# Tuning an antibody Fv against a protein adenylyltransferase

The target was a protein adenylyltransferase, or possibly one domain of it: MENLTKEIILEEIEKNKQTLKKLGVKTLTLFGSFARDEQKKSSDIDFLVEFEEGRGLFDDYMGALHFLEELFNKKIDLVKPHLVKNALKPYILEGVKYDTKI

The starting binder was an antibody Fv: VH: EVQLVQSGAEVKKPGSSVKVSCKASGGTFSSSAFSWVRQAPGQGLEWMGGISPKLGTTNYAQKFQGRVTITADESTSTAYMELSSLRSEDTAVYYCARHPGPEFIEIESWGQGTLVTVSS VL: NFMLTQPHSVSESPGKTVTISCTRSSGNIGIYEVYWYQQRPGSAPTTVIYRDDERPSGVPDRFSGSIDSSSNSASLTISGLKTEDEADYYCQSPDPSGFSLVFGGGTKLTVL

In silico complex, binder last:
């Protein structure tokens, strides 16, 4: 998609909740440059992902990643919250972000 | 301190299989993930796959999918890696590695390595 | 997947300082922790830096790690080089999925 903004990204997530739910996604959180309106044409889209209990293993994770990459035609950095450096967790969790409960 | 002791060196023919064991002592076996990493002569480290008993998952690098089987026996605190359809390019030192938690993030300790030589 | 790129080799004289780089091809290196392993010939790797810049017990303080978010890279710096530092060094960082590990290609350090 050309000229992606956080508003367009969030709208597309809303439209596609059913697909994300089938992939086991519980919460998808936009953060990073798109959340701050600082993105460039080359910017990756950064999401934190939480999966339903018992979900989020390899097939679910890769399915969600590929779906989001196809949806936005951009590289996606799909991050499980526990992989974030402890030193950065406050900045990401308390910084500019947009949670979407699926 | 966690220690990992691997089975001894093996010489194998092409087309056969090898099963390497890795016995862990110290720590809680079931709360740790275990990886297998190989190193061909003069080459770098190559992750083959791993097992996480707590998460109930076994993961393989795509290159080895279909040829490698990784298992764990909690009663003996031993992880295993079996590589089938061996070729000469599978000649390498095979390391087991223990992760402090159930995911493949950092390596806490390494086994001593097991040389597997594949020759006719 | 992503790659971690290291120089093939570096060399420096005893007593001097060397820096080994590790560049991440995709994803922000600032989000993910970086680990460094030392492997002497004929031996298993051992950890020299974990969580970007922390040293395990027994690792001399002349070993240090750092992150440079602007170049999307990590560095291992060894000051006061000793001949026993001659080894291969590998960086490693988790895959974003948490289901695999990625190692750098390794750097041979020669102390001349």
């Amino acid at each position: 998609m050309e000229n992606l903004t956080k508003e367009i990204i969030l709208e597309e997530i809303e439209k596609n909740k059913q697909t994300l739910k089938k992939l086991g996604v519980k919460t998808l959180t936009l953060f990073g440059s798109f959340a701050r309106d600082e993105q460039k044409k080359s910017s990756d889209i950064d999401f934190l992902v939480e999966f339903e209990e018992g979900r989020g293993l390899f097939d679910d994770y890769m399915g969600a990643l590929h779906f989001l990459e196809e949806l936005f035609n951009k590289k996606i950095d799909l991050v499980k919250p526990h992989l974030v450096k402890n030193a950065l967790k406050p900045y990401i969790l308390e910084g500019v972000k947009y949670d979407t409960k699926i | 301190e966690v220690q990992l002791v691997q089975s001894g060196a093996e010489v194998k023919k092409p087309g056969s299989s090898v099963k390497v064991s890795c016995k862990a002592s110290g720590g809680t076996f079931s709360s740790s993930a275990f990886s297998w990493v190989r190193q061909a002569p003069g080459q770098g480290l190559e992750w083959m796959g791993g097992i996480s008993p707590k998460l109930g998952t076994t993961n393989y690098a795509q290159k080895f999918q279909g040829r490698v089987t990784i298992t764990a026996d909690e009663s003996t605190s031993t992880a295993y890696m079996e590589l089938s359809s061996l070729r000469s390019e599978d000649t390498a030192v095979y390391y087991c590695a223990r992760h402090p938690g159930p995911e493949f993030i950092e390596i806490e300790s390494w086994g001593q390595g097991t040389l597997v030589t594949v020759s006719s | 997947n992503f790659m971690l790129t290291q120089p093939h080799s570096v060399s420096e004289s005893p007593g001097k300082t060397v820096t080994i780089s590790c560049t991440r091809s995709s994803g922000n290196i600032g989000i993910y922790e970086v680990y460094w392993y030392q492997q002497r010939p004929g031996s298993a790797p051992t950890t020299v830096i974990y969580r970007d810049d922390e040293r395990p017990s027994g690792v001399p303080d002349r070993f240090s790690g750092s992150i440079d978010s602007s170049s999307n890279s990590a560095s291992l710096t060894i000051s006061g080089l000793k001949t026993e530092d001659e080894a291969d060094y590998y960086c490693q960082s988790p895959d974003p999925s948490g289901f695999s590990l990625v190692f750098g290609g390794g750097t041979k350090l020669t102390v001349l």

All structures and binding outcomes here were computed rather than measured. Numbering is sequential along each chain, and binder residues are labelled heavy or light.

In the starting model, CDR-L1 lay against target F31, D77, V84 and K85, and light D52 formed a salt bridge with that lysine. CDR-L3 met target L57, F58, Y61 and K80, while CDR-H3 rested on the helical target residues H82 and L83. Each round modified the best design so far, called the reference.

## Round 1: light E33R

Light E33, in CDR-L1, lay against target K85. Our calculations indicated that changing it to arginine disfavored complex formation.

The variant could not be placed reliably on the target, so its contacts were unknown. A positive charge beside a lysine plausibly caused repulsion. The starting design remained the reference.

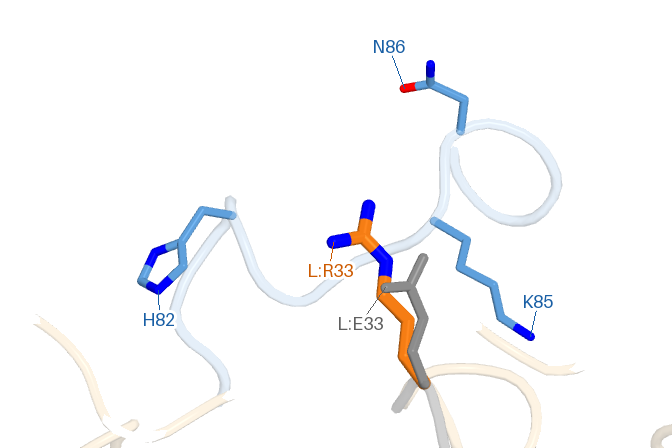
Light E33R near target H82, K85 and N86, with the old side chain gray, the new one orange and target residues blue. Each close-up shows one of several predicted models, with close polar atoms joined by dashes; some don't hold up in repeat predictions, and the text doesn't count them.

## Round 2: heavy E103D + light S26R

Heavy E103, in CDR-H3, touched and hydrogen-bonded to target H82, while light S26, in CDR-L1, only grazed target K75. With both changes applied, binding was predicted to go up.

The shorter heavy D103 still touched target H82 but lost the hydrogen bond, and light R26 formed a salt bridge with target E69. Light P96 gained a backbone hydrogen bond with target K80, while light Y32 lost one to target K85. Arginine's reach to an acidic partner may have helped, but neither change was tested alone. The pair became the new reference.

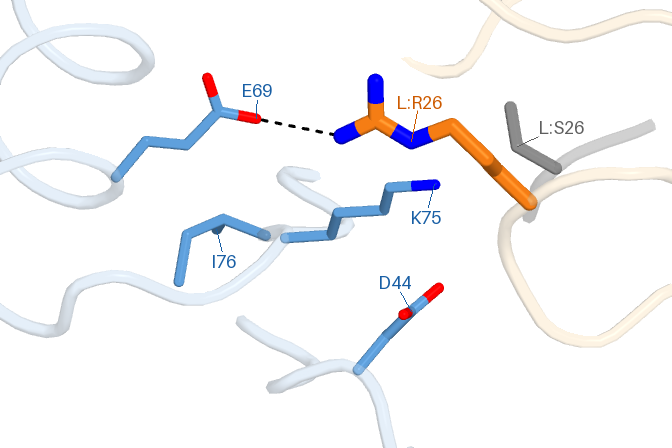
Light S26R with target D44, E69, K75 and I76.

## Round 3: light F99K

Light F99, in CDR-L3, nestled against target L57, F58 and Y61. The lysine variant was predicted to bind far less avidly than the reference.

No dependable model of the complex emerged. Lysine removed an aromatic ring and, perhaps more importantly, brought positive charge near target K80. The change was discarded.

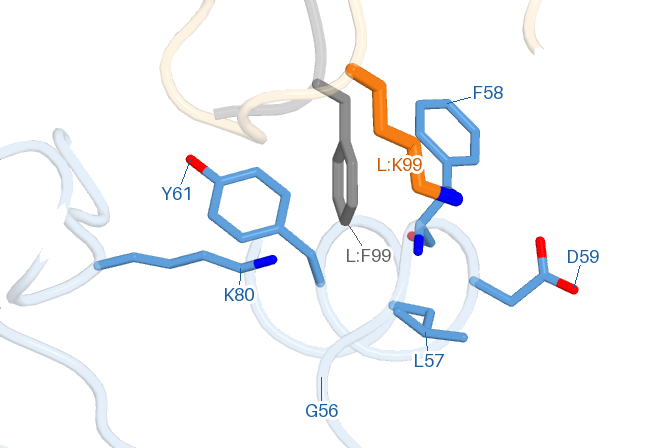
Light F99K with target G56, L57, F58, D59, Y61 and K80.

## Round 4: light Y32H

Light Y32, in CDR-L1, hydrogen-bonded to target D77 and touched target V79, both on a strand. Once histidine was introduced, the modelled interaction stayed about as strong.

Histidine kept both contacts, suggesting that a smaller polar ring could do the same job. Nearby contacts shifted, with light I31 trading target V84 for L88 and light P96 losing its bond to target K80. The reference stood.

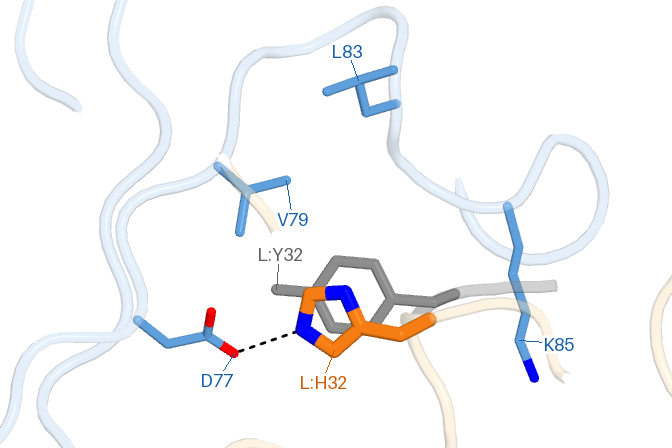
Light Y32H with target D77, V79, L83 and K85.

## Round 5: light G30A

Light G30, in CDR-L1, made a backbone hydrogen bond to target K85. Compared with the reference, alanine was predicted to preserve affinity.

The bond survived and nothing was added, so the methyl group apparently fitted without contributing. Glycine was retained.

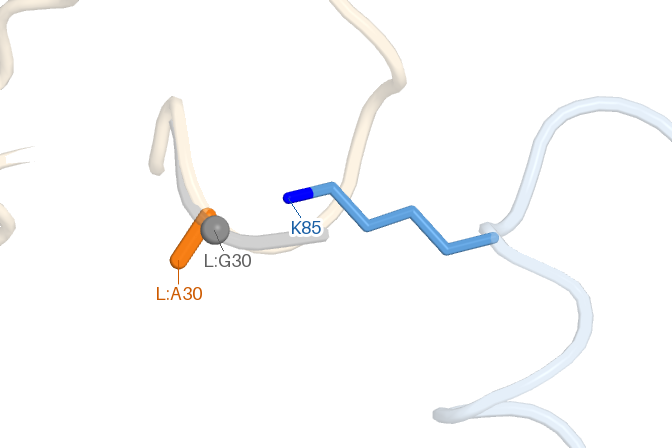
Light G30A with target K85.

## Round 6: light G30F

The same glycine, bonded through its backbone to target K85, was next changed to phenylalanine. Our calculations indicated that this was roughly neutral toward complex formation.

The bond persisted, the ring reached target L88, and light Y32 regained its backbone bond to target K85. There seemed to be room for bulk, but the extra contacts brought no clear benefit. The reference was unchanged.

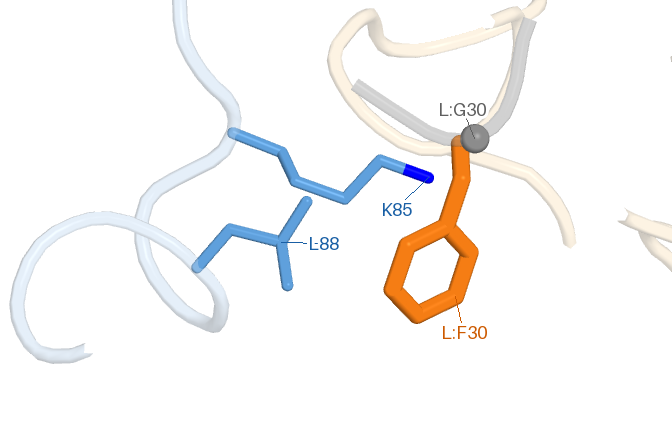
Light G30F with target K85 and L88.

## Round 7: light Y32W

Light Y32 bonded to target D77 and leaned on target V79. With tryptophan in its place, binding was expected to go down.

Tryptophan still touched target V79 and gained a backbone bond to target K85, but lost the bond to target D77. The light R26 salt bridge also disappeared, as did the backbone bonds from light P96 and S97 to target K80. The larger ring probably displaced the neighboring loops, and it was not kept.

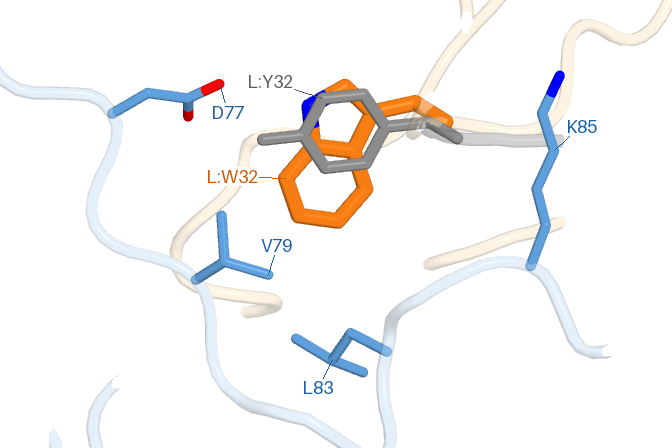
Light Y32W with target D77, V79, L83 and K85.

## Round 8: light P96I

Light P96, in CDR-L3, shared a backbone-to-backbone hydrogen bond with target K80. The isoleucine variant was predicted to bind less avidly than the reference.

Its backbone bonded to target Y61 instead. Light S97 also lost its bond to target K80, and light Y32 left target V79. Proline restricts backbone rotation and may have held this loop in a suitable shape. It stayed in the reference.

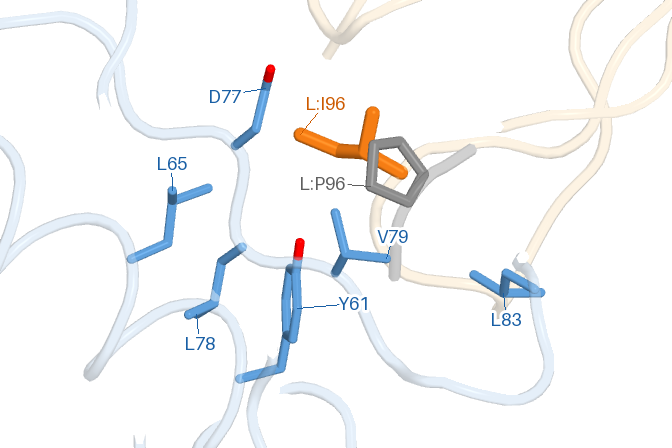
Light P96I with target Y61, L65, D77, L78, V79 and L83.

## Round 9: light I31Y

Light I31, in CDR-L1, touched target F31 and V84 and paired its backbone with that of target K85. Once tyrosine was substituted, the computed interaction was essentially preserved.

Tyrosine kept the backbone pairing and the contact with target F31, while exchanging target V84 for D46. Light Y32 regained its backbone bond to target K85. The tolerance may reflect a main-chain bond that either residue could supply. Isoleucine was retained.

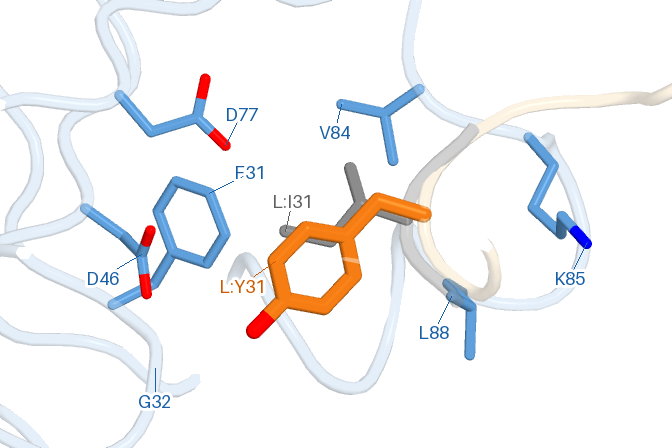
Light I31Y with target F31, D46, V84, K85 and their neighbors.

## Round 10: light E33R

Light E33 still rested against target K85 in the reference from round 2. Compared with that design, arginine was predicted to reduce affinity.

As in round 1, no trustworthy placement was found. The same result in two backgrounds was consistent with charge repulsion, and glutamate stayed.

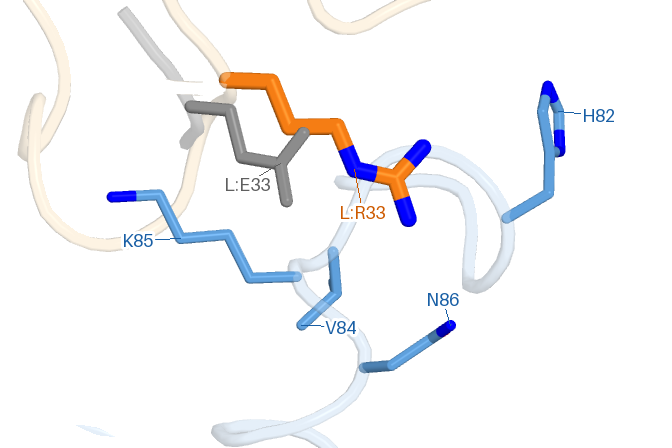
Light E33R with target H82, V84, K85 and N86.

## Round 11: light D95V + light F99Y

In CDR-L3, light D95 only brushed target L83, whereas light F99 contacted target L57, F58 and Y61. Our calculations indicated that the paired changes disfavored complex formation.

Valine remained marginal, and tyrosine lost target L57. Light R26 switched its salt bridge from target E69 to D44, light Y32 regained its bond to target K85, and light P96 and S97 lost theirs to target K80. A shifted CDR-L3 was a plausible cause, though neither change could be blamed alone. Both were dropped.

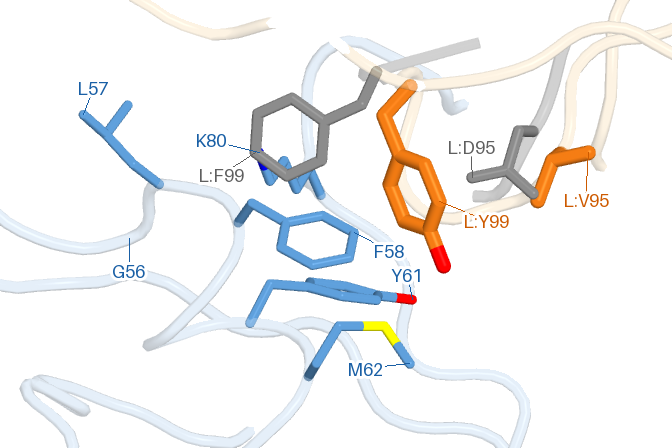
Light D95V + light F99Y with target G56, L57, F58, Y61, M62 and K80.

## Round 12: light Y32R

Light Y32 still engaged target D77 and V79. Once it became arginine, the modelled interaction was undermined.

Arginine formed a salt bridge with target D77 and a backbone bond to target K85, but left target V79. Heavy D103 lost target H82, and light P96 and S97 again lost their bonds to target K80. One attractive charge pair apparently could not repay the wider disturbance, so tyrosine stayed.

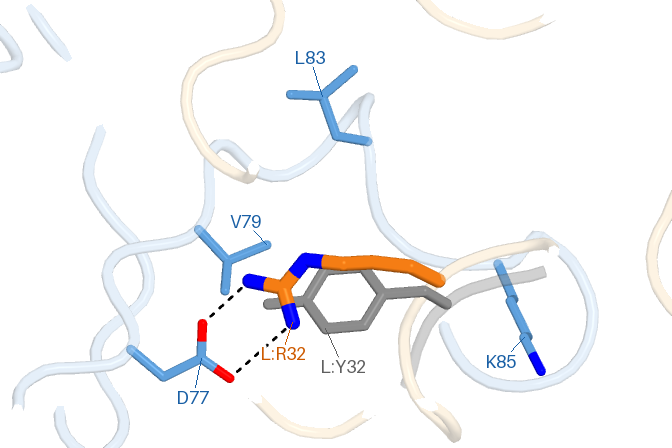
Light Y32R with target D77, V79, L83 and K85.

## Round 13: light F99D

Light F99 sat on the hydrophobic patch of target L57, F58 and Y61. Compared with the reference, aspartate was predicted to enhance affinity.

Light D99 instead lay against target K80 and formed a salt bridge with it. CDR-L1 resettled too: light N28 gained a backbone bond to target D77, light I31 moved from target F31 to V79, and light Y32 exchanged target D77 and V79 for L83. Together with the large loss from lysine in round 3, this suggested that charge mattered more here than aromatic packing. The variant became the reference.

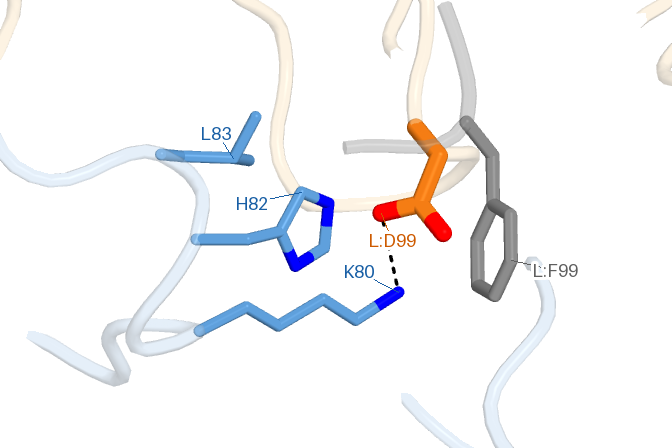
Light F99D with target K80, H82 and L83, the old binder laid onto the new pose.

## Round 14: light G27R

Light G27, in CDR-L1, made only glancing contact with target D77. With arginine applied, binding was predicted to stay about flat.

Arginine merely skimmed target D44 and D77 without forming a salt bridge, which may be why it added little. Light D99 gained contact with target L57, while light N28 lost its bond to target D77 and light S97 left target F58. The change was not carried forward.

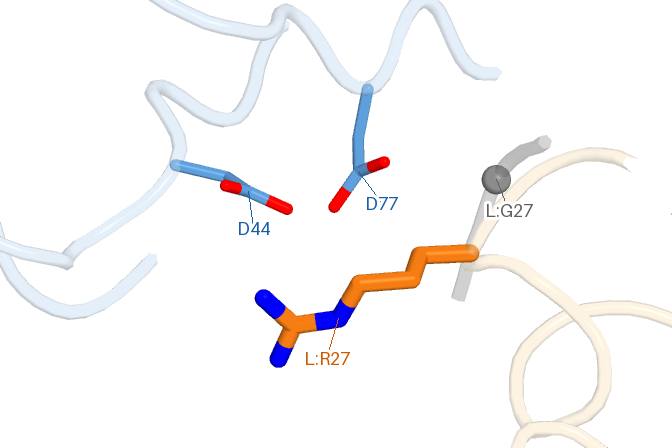
Light G27R with target D44 and D77.

## Round 15: light S100G

Light S100, in CDR-L3, had no persistent contact with the target. The glycine variant was predicted to bind more avidly than the reference.

Glycine made no lasting contact either, so the contacts did not explain the gain. Its backbone freedom might have eased the loop beside light D99. The change was kept.

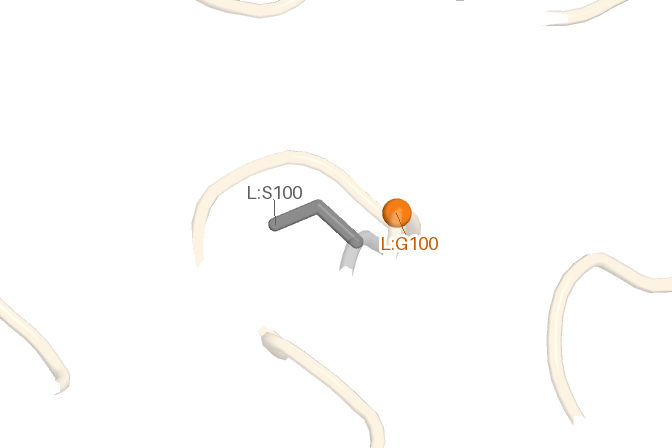
Light S100G, with no target residue close enough to be drawn.

## The final design

The best design carried heavy E103D + light S26R + light F99D + light S100G: VH: EVQLVQSGAEVKKPGSSVKVSCKASGGTFSSSAFSWVRQAPGQGLEWMGGISPKLGTTNYAQKFQGRVTITADESTSTAYMELSSLRSEDTAVYYCARHPGPDFIEIESWGQGTLVTVSS VL: NFMLTQPHSVSESPGKTVTISCTRSRGNIGIYEVYWYQQRPGSAPTTVIYRDDERPSGVPDRFSGSIDSSSNSASLTISGLKTEDEADYYCQSPDPSGDGLVFGGGTKLTVL

It was predicted to bind far better than the starting Fv, with a confidently modelled interface.

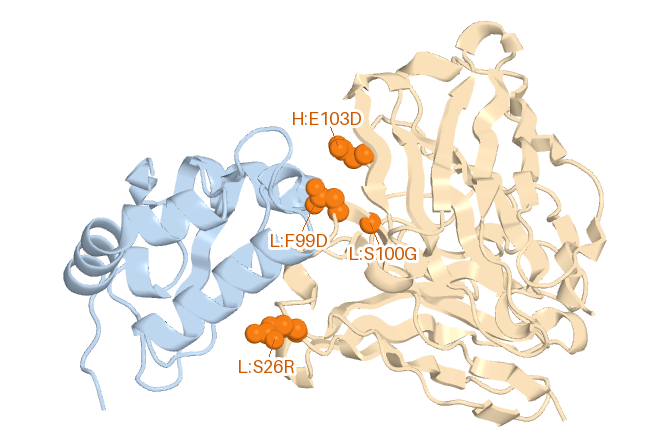
The whole final complex, with the target pale blue, the binder pale orange and the changed side chains as orange spheres.

## What this target wants from a binder

The predictions favored acidic side chains facing two target lysines: light D99 at target K80, and light E33 and D52 at target K85. They also favored light R26, which reached target E69, although it was only tested together with heavy E103D.

Backbone bonds and packing carried much of the remaining interface. In the final model, the backbones of light G30 and I31 held target K85, that of light N28 held target D77, and that of light P96 held target K80. Light S97 sat against target F58, Y61 and M62, while heavy I105, light Y32 and light P94 gathered around target L83. Within CDR-L3, the predictions preferred proline at light 96 and glycine at light 100.

Light 27, 30 and 31 accepted larger side chains without clear gain, and light 32 accepted histidine. The predictions disfavored positive charge at light 33 and especially light 99, tryptophan or arginine at light 32, and the pair light D95V + light F99Y. New contacts tended not to help when CDR-L3 lost its backbone hold on target K80 altogether.